The target is the NEDD8-like protein RUB1 from Saccharomycetaceae.

Target sequence: MIVKVKTLTGKEISVELKESDLVYHIKELLEEKEGIPPSQQRLIFQGKQIDDKLTVTDAHLVEGMQLHLVLTLRGGN

Starting minibinder sequence: SEAERERAGEELLRNNKNLMRMVLEEALGNPDITPAILRRAFQDIVDMAVSYARYQGLDAARMRRELTAFMERLLEEFRRARQ

Co-folded model of the target and the binder:
Amino acid sequence: MIVKVKTLTGKEISVELKESDLVYHIKELLEEKEGIPPSQQRLIFQGKQIDDKLTVTDAHLVEGMQLHLVLTLRGGN
Amino acid sequence: SEAERERAGEELLRNNKNLMRMVLEEALGNPDITPAILRRAFQDIVDMAVSYARYQGLDAARMRRELTAFMERLLEEFRRARQ
């Protein structure tokens, strides 16, 4: 499935996922694409940070869903 | 029920205010972000939250009013920090 990740600058990054992938895998794909370490990434859906340890299925991610990527310099949550 | 919808609306409002604060924090740490860029990012958040509220049968008009007011406060905070 494809989910879209939107940054502060309005850039939209598509990532391809399998249902068994962890949410953390999205951060790994974003590191490949954008060079941002996962420790600096926060993935947000509808204002809520998504738990890295959930699978795509357990996090209820669906095709075409849009997430926000918020960056932190302190390796935050 | 109406009580359940009100609680869901309050949660959605709170969650999106938290997101807008996170976006403000990121913007303050990036000197390339202008007030215009930040406003666009906030407006996108407001529009999505309003659309989601409408889809869920929540008070979308209130959502727009409250998030827009919050956006204006955060933009003022951003401008003051950049002076």

All structures and outcomes here are computed rather than measured, with each effect judged by comparing predicted interfaces.

Trial 1 makes L19P+M48S in the starting sequence, and predicted affinity falls sharply. In the parent, L19 on binder helix 1 lies against target I44, G47 and H68, while M48 on helix 2 touches target Q66. The variant cannot be placed reliably on the target. Proline probably distorts the helix, although the two substitutions are not separated.

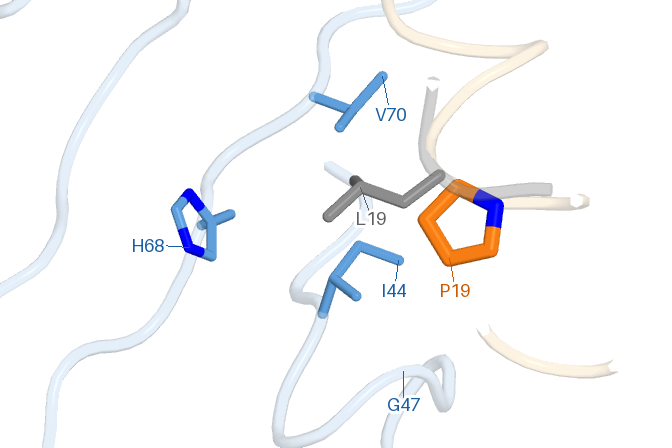
L19P beside target I44, G47, H68 and V70, with the old side chain in gray, the new one in orange and target residues in blue. In every panel, a dashed line is a polar contact in that particular model; the discussion ignores those that don't recur across predictions.

Trial 2, E26Y+D44W, gives a much poorer predicted binder. Binder E26, on helix 1, rests against target L8 and L71 and hydrogen-bonds to the L71 backbone. Binder D44, on helix 2, forms a salt bridge with target K6. Replacing both carboxylates with large aromatic groups plausibly removes these polar anchors, and no dependable complex emerges.

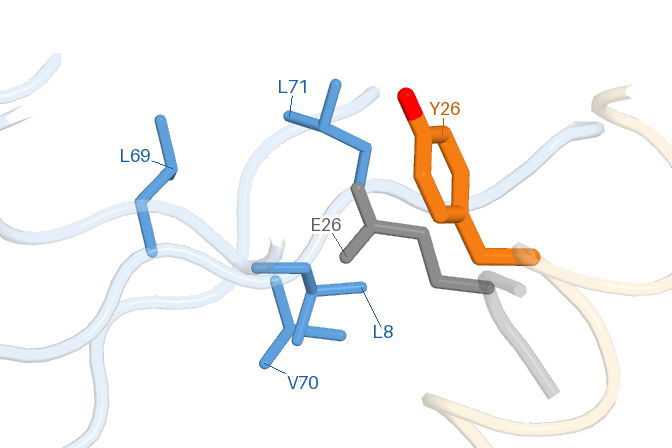
E26Y with target L8, L69, V70 and L71.

Trial 3 introduces L19K+E25V, which is strongly disfavored by the calculation. The binding geometry becomes uncertain. Binder E25 only grazes target R42 in the parent, so the likelier cause is the charged lysine replacing a leucine beside hydrophobic target I44.

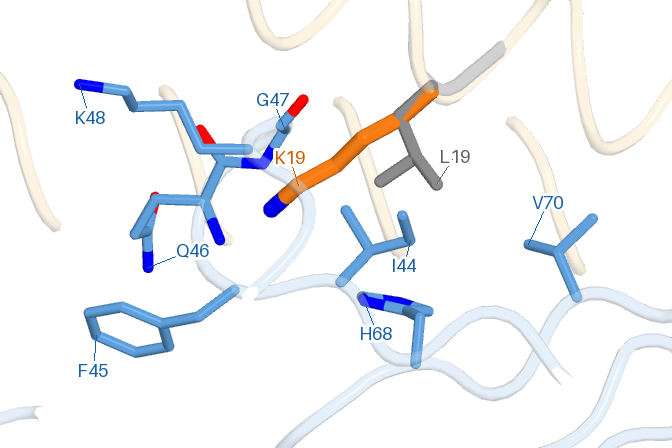
L19K laid onto the parent's pose, with target I44, F45, Q46, G47, K48, H68 and V70.

In trial 4, E26I ranks lower than the parent sequence. Isoleucine could in principle suit target L8 and L71, but its side chain cannot hydrogen-bond to the L71 backbone. The variant has no well-defined placement, which suggests that hydrophobic contact alone is insufficient here.

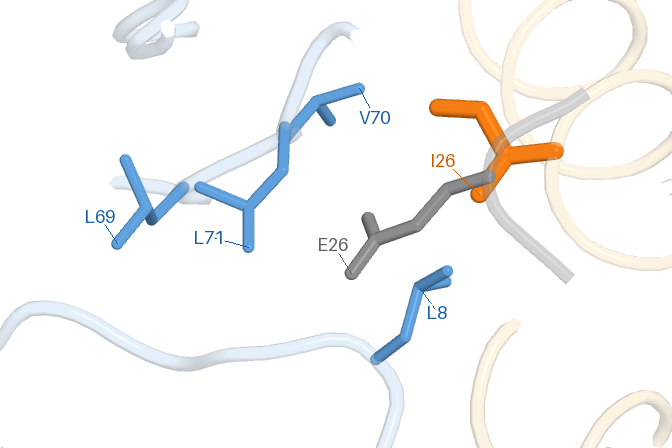
E26I near target L8, L69, V70 and L71.

With N15T in trial 5, predicted affinity falls. Binder N15 sits on helix 1 against the target loop residues G47 and K48. A β-branched threonine may fit this loop or its own helix less well, but the modelled complex is too uncertain to show new contacts.

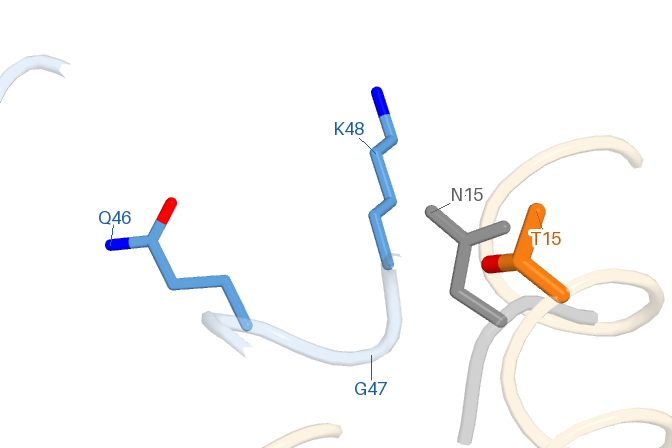
N15T beside target Q46, G47 and K48.

Trial 6 combines E26S+L38F and is expected to yield a far weaker binder. Serine is probably too short to reach the target L71 backbone as glutamate does. Binder L38, on helix 2, only brushes target L8, and phenylalanine adds bulk there. Without a reliable arrangement of the chains, either substitution could be responsible.

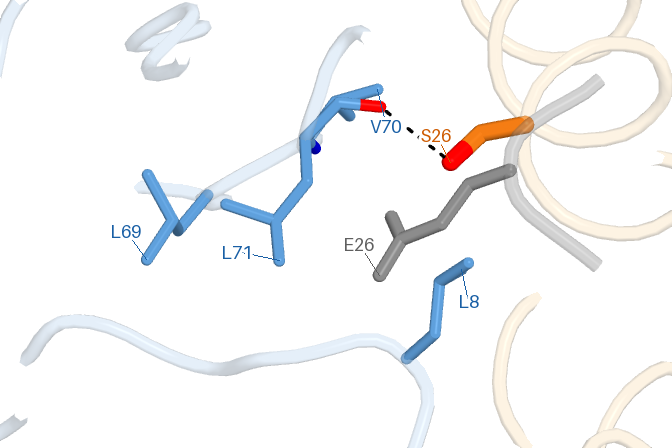
E26S with target L8, L69, V70 and L71.

Trial 7, L19P+L38D, ranks far lower. Proline again replaces the leucine facing target I44, and aspartate puts a charge at a hydrophobic position near target L8. Both could destabilize the binder's helices, and the calculation finds no convincing binding mode.

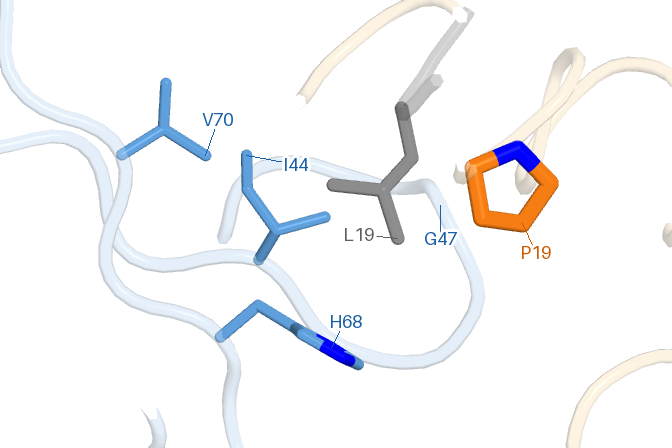
L19P overlaid on the parent's pose, with target I44, G47, H68 and V70.

In trial 8, D44E leaves predicted affinity essentially unchanged. Glutamate forms the same salt bridge with target K6 as aspartate, so the flexible lysine appears to accommodate either length. The starting design remains the parent sequence.

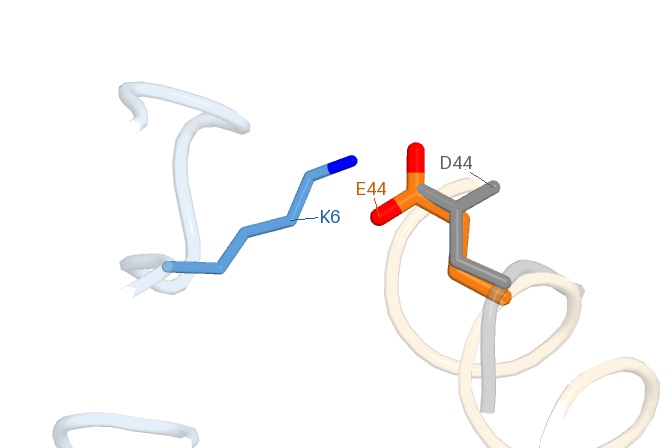
D44E next to target K6.

Trial 9 makes L19H, and predicted affinity rises sharply. Histidine keeps the leucine's neighbors, target I44, G47 and H68, while binder V23, one helical turn away, gains contact with target L8. The flat, partly polar ring may suit a site where a hydrophobic side chain meets exposed loop backbone, letting helix 1 settle more favorably. The contacts alone do not establish this. H19 is carried forward in the new parent sequence.

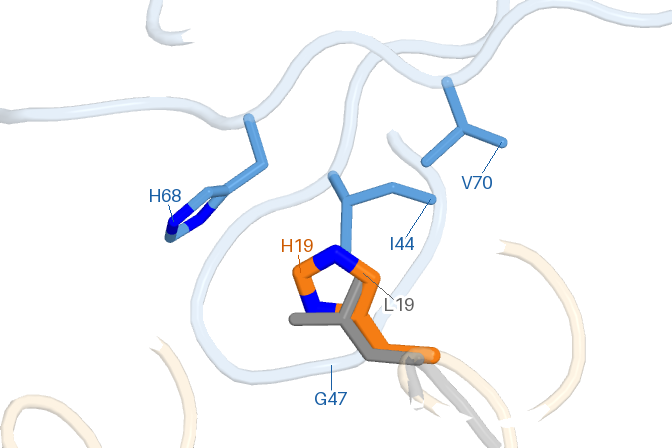
L19H among target I44, G47, H68 and V70.

Trial 10, H19L+M22W, is a much poorer predicted binder than this parent. On helix 1, W22 keeps the methionine's contacts with target R42 and I44 and adds Q49. Binder I45 reaches target H68, but binder V23 loses target L8. Undoing the histidine substitution could explain the drop by itself, so the effect of tryptophan is unresolved.

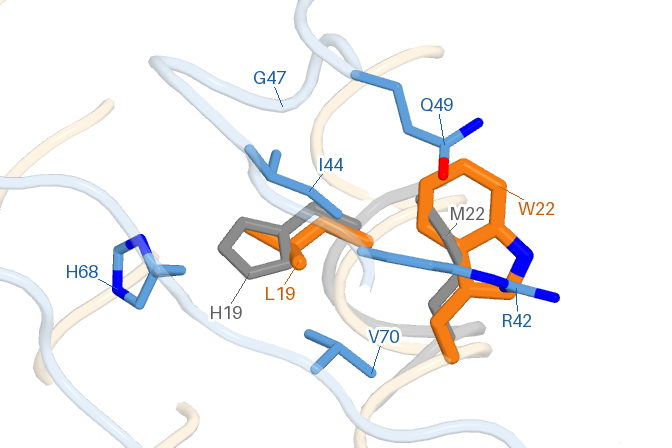
H19L+M22W with target R42, I44, G47, Q49, H68 and V70.

In trial 11, Y55A+Q56R is favored by the calculation. Neither helix 2 position makes a persistent contact with the target, before or after. Nearby binder Y52 gains contact with target F45, so the benefit may come indirectly from a small adjustment of the helix. Neither substitution can be credited alone, and both join the parent sequence.

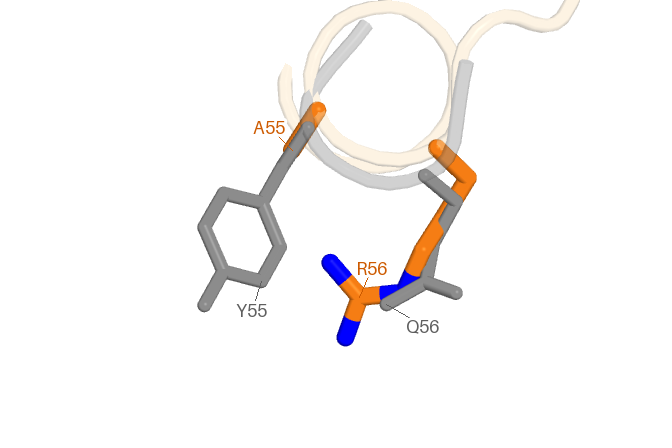
Y55A+Q56R, with no target residue close enough to be drawn.

Trial 12 introduces N15D+Y52A and ranks higher. Binder D15 stays against target G47 and K48 and adds a salt bridge to K48, which already pairs with binder E11. The smaller A52 still touches target Q46 but gives up F45. Binder N16 gains a hydrogen bond to the target Q46 backbone, and binder M48 exchanges target H68 for Q46. Better charge pairing, a closer approach to the loop, or both may be responsible. The pair is carried forward.

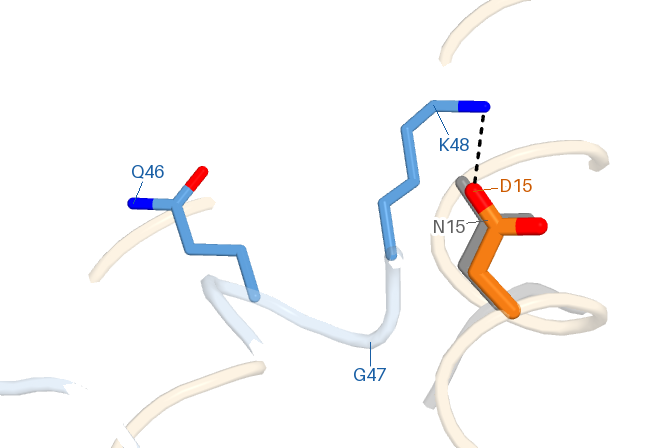
N15D beside target Q46, G47 and K48.

With M22N+V23G in trial 13, predicted affinity falls steeply. In the parent, M22 lies across target R42, I44 and Q49, and V23 meets target L8. The substitutions strip hydrophobic surface from both positions, and glycine may also loosen helix 1. Either effect could explain why the binder no longer takes up a clear position.

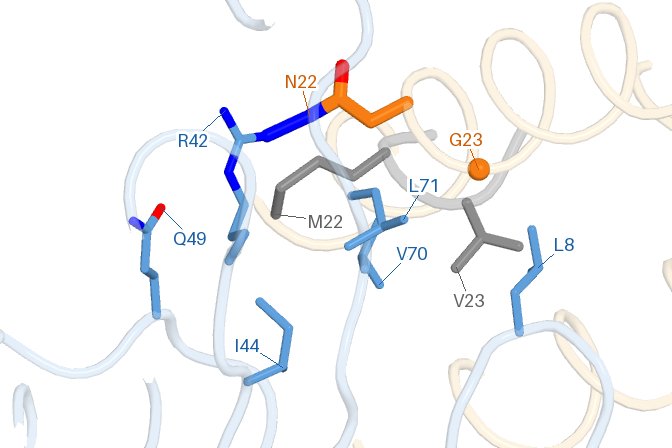
M22N+V23G with target L8, R42, I44, Q49, V70 and L71.

Trial 14, H19E, is heavily disfavored by the calculation. The histidine's contacts with target I44, G47 and H68 give way to an unresolved interface. Burying a carboxylate beside I44 is probably costly. Together with the lysine variant of trial 3, this suggests that the site accepts some polarity but not a full charge.

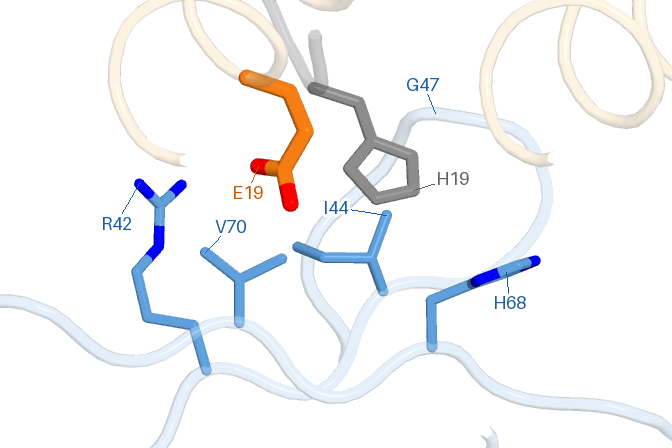
H19E near target R42, I44, G47, H68 and V70.

Trial 15 makes D15S+H19F, and the variant is expected to be a much weaker binder. Binder S15 touches only target G47, losing both the packing and the salt bridge with K48. Binder F19 retains target I44, G47 and H68 and also reaches V70. Meanwhile, target Q46 loses its backbone hydrogen bond with binder N16 and its contact with binder A52. A looser hold on this loop seems to outweigh the extra hydrophobic contact, though either substitution could cause it.

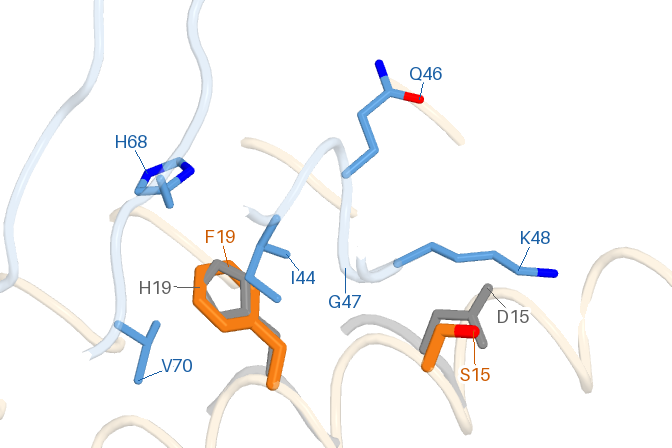
D15S+H19F with target I44, Q46, G47, K48, H68 and V70.

In trial 16, N16W+M22E ranks far below the parent sequence. Binder N16 hydrogen-bonds to the backbone of target Q46 and G47, a close approach that tryptophan is unlikely to reproduce. Glutamate at binder position 22 might pair with target R42, but it also brings charge to where methionine covers I44. The predicted complex is too doubtful to distinguish these effects.

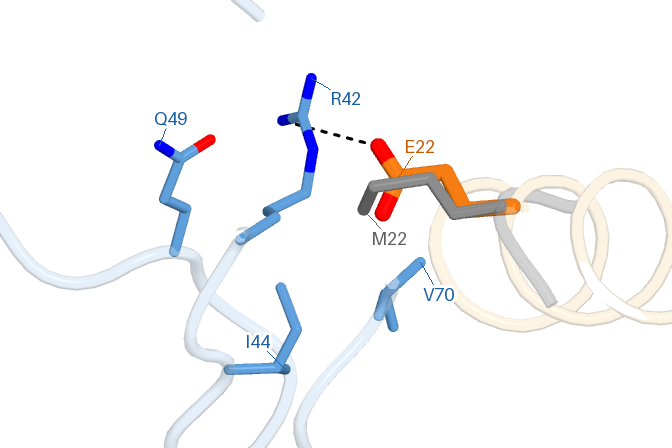
M22E beside target R42, I44, Q49 and V70.

Trial 17, E26D, gives a poorer predicted binder. Aspartate keeps the contacts with target L8 and L71, including the backbone hydrogen bond, and adds V70. Elsewhere, binder M48 gains target Q66 and H68, while binder V23 loses target L8. The shorter side chain may preserve its hydrogen bond only by shifting the binder into a less favorable position. E26 is retained.

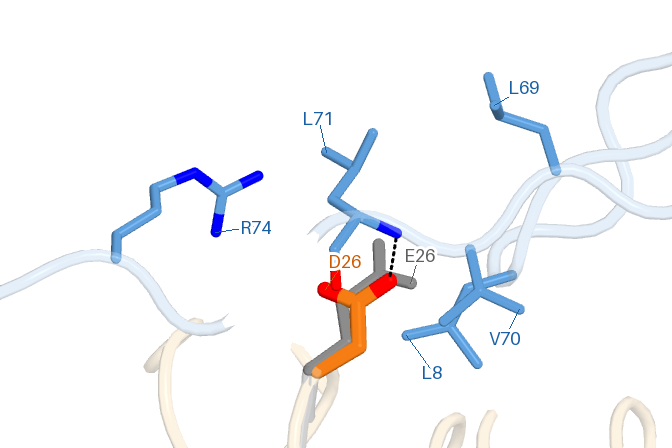
E26D with target L8, L69, V70, L71 and R74.

The best design is the one from trial 12, which carries N15D+L19H+Y52A+Y55A+Q56R. It is a far better predicted binder than the starting design, and its interface is modelled with confidence.

Final sequence: SEAERERAGEELLRDNKNHMRMVLEEALGNPDITPAILRRAFQDIVDMAVSAARARGLDAARMRRELTAFMERLLEEFRRARQ

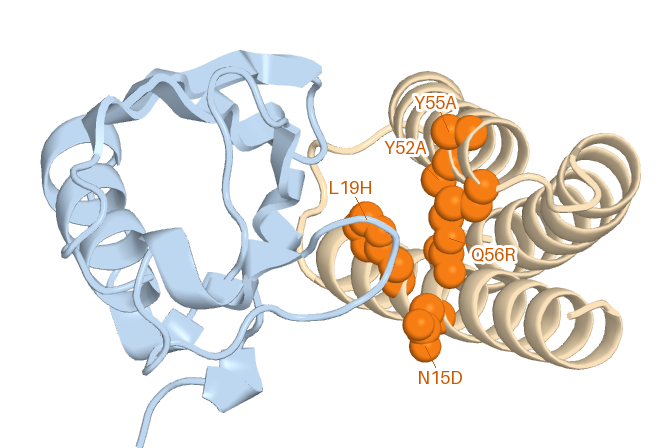
The whole final complex, with the target in pale blue, the binder in pale orange and the side chains that differ from the start as orange spheres.

The predictions favor a binder whose helix 1 covers the hydrophobic surface around target I44 and L8, with polar anchors on either side. At the center, binder position 19 faces target I44, G47 and H68 and does best with histidine, the only single substitution to raise predicted affinity. Leucine is accommodated but ranks far lower. Binder M22 continues the hydrophobic cover over target I44, while V23, I33 and A41 surround target L8.

At the target loop from Q46 to K48, the favored arrangement has acidic binder residues at positions 11 and 15 to pair with K48, and asparagine at 16 to bond with the backbone. On the other side, binder position 26 prefers glutamate, which appears to have both the chemistry and the reach for the target L71 backbone. On helix 2, either acid at position 44 serves target K6, R40 bonds to the target T9 backbone, and M48 and A52 meet target Q46. The evidence for D15 with A52, and for A55 with R56, supports them only as pairs.

The calculation argues against glutamate at binder position 19, isoleucine or aspartate at 26, and threonine at 15. Combined substitutions also caution against proline, lysine or phenylalanine at 19, bulk at 16, and removing the hydrophobic side chains at 22 and 23. Additional contacts do not ensure higher predicted affinity, since several variants reach new target residues yet rank lower while giving up contact with target L8 or the Q46 to K48 loop.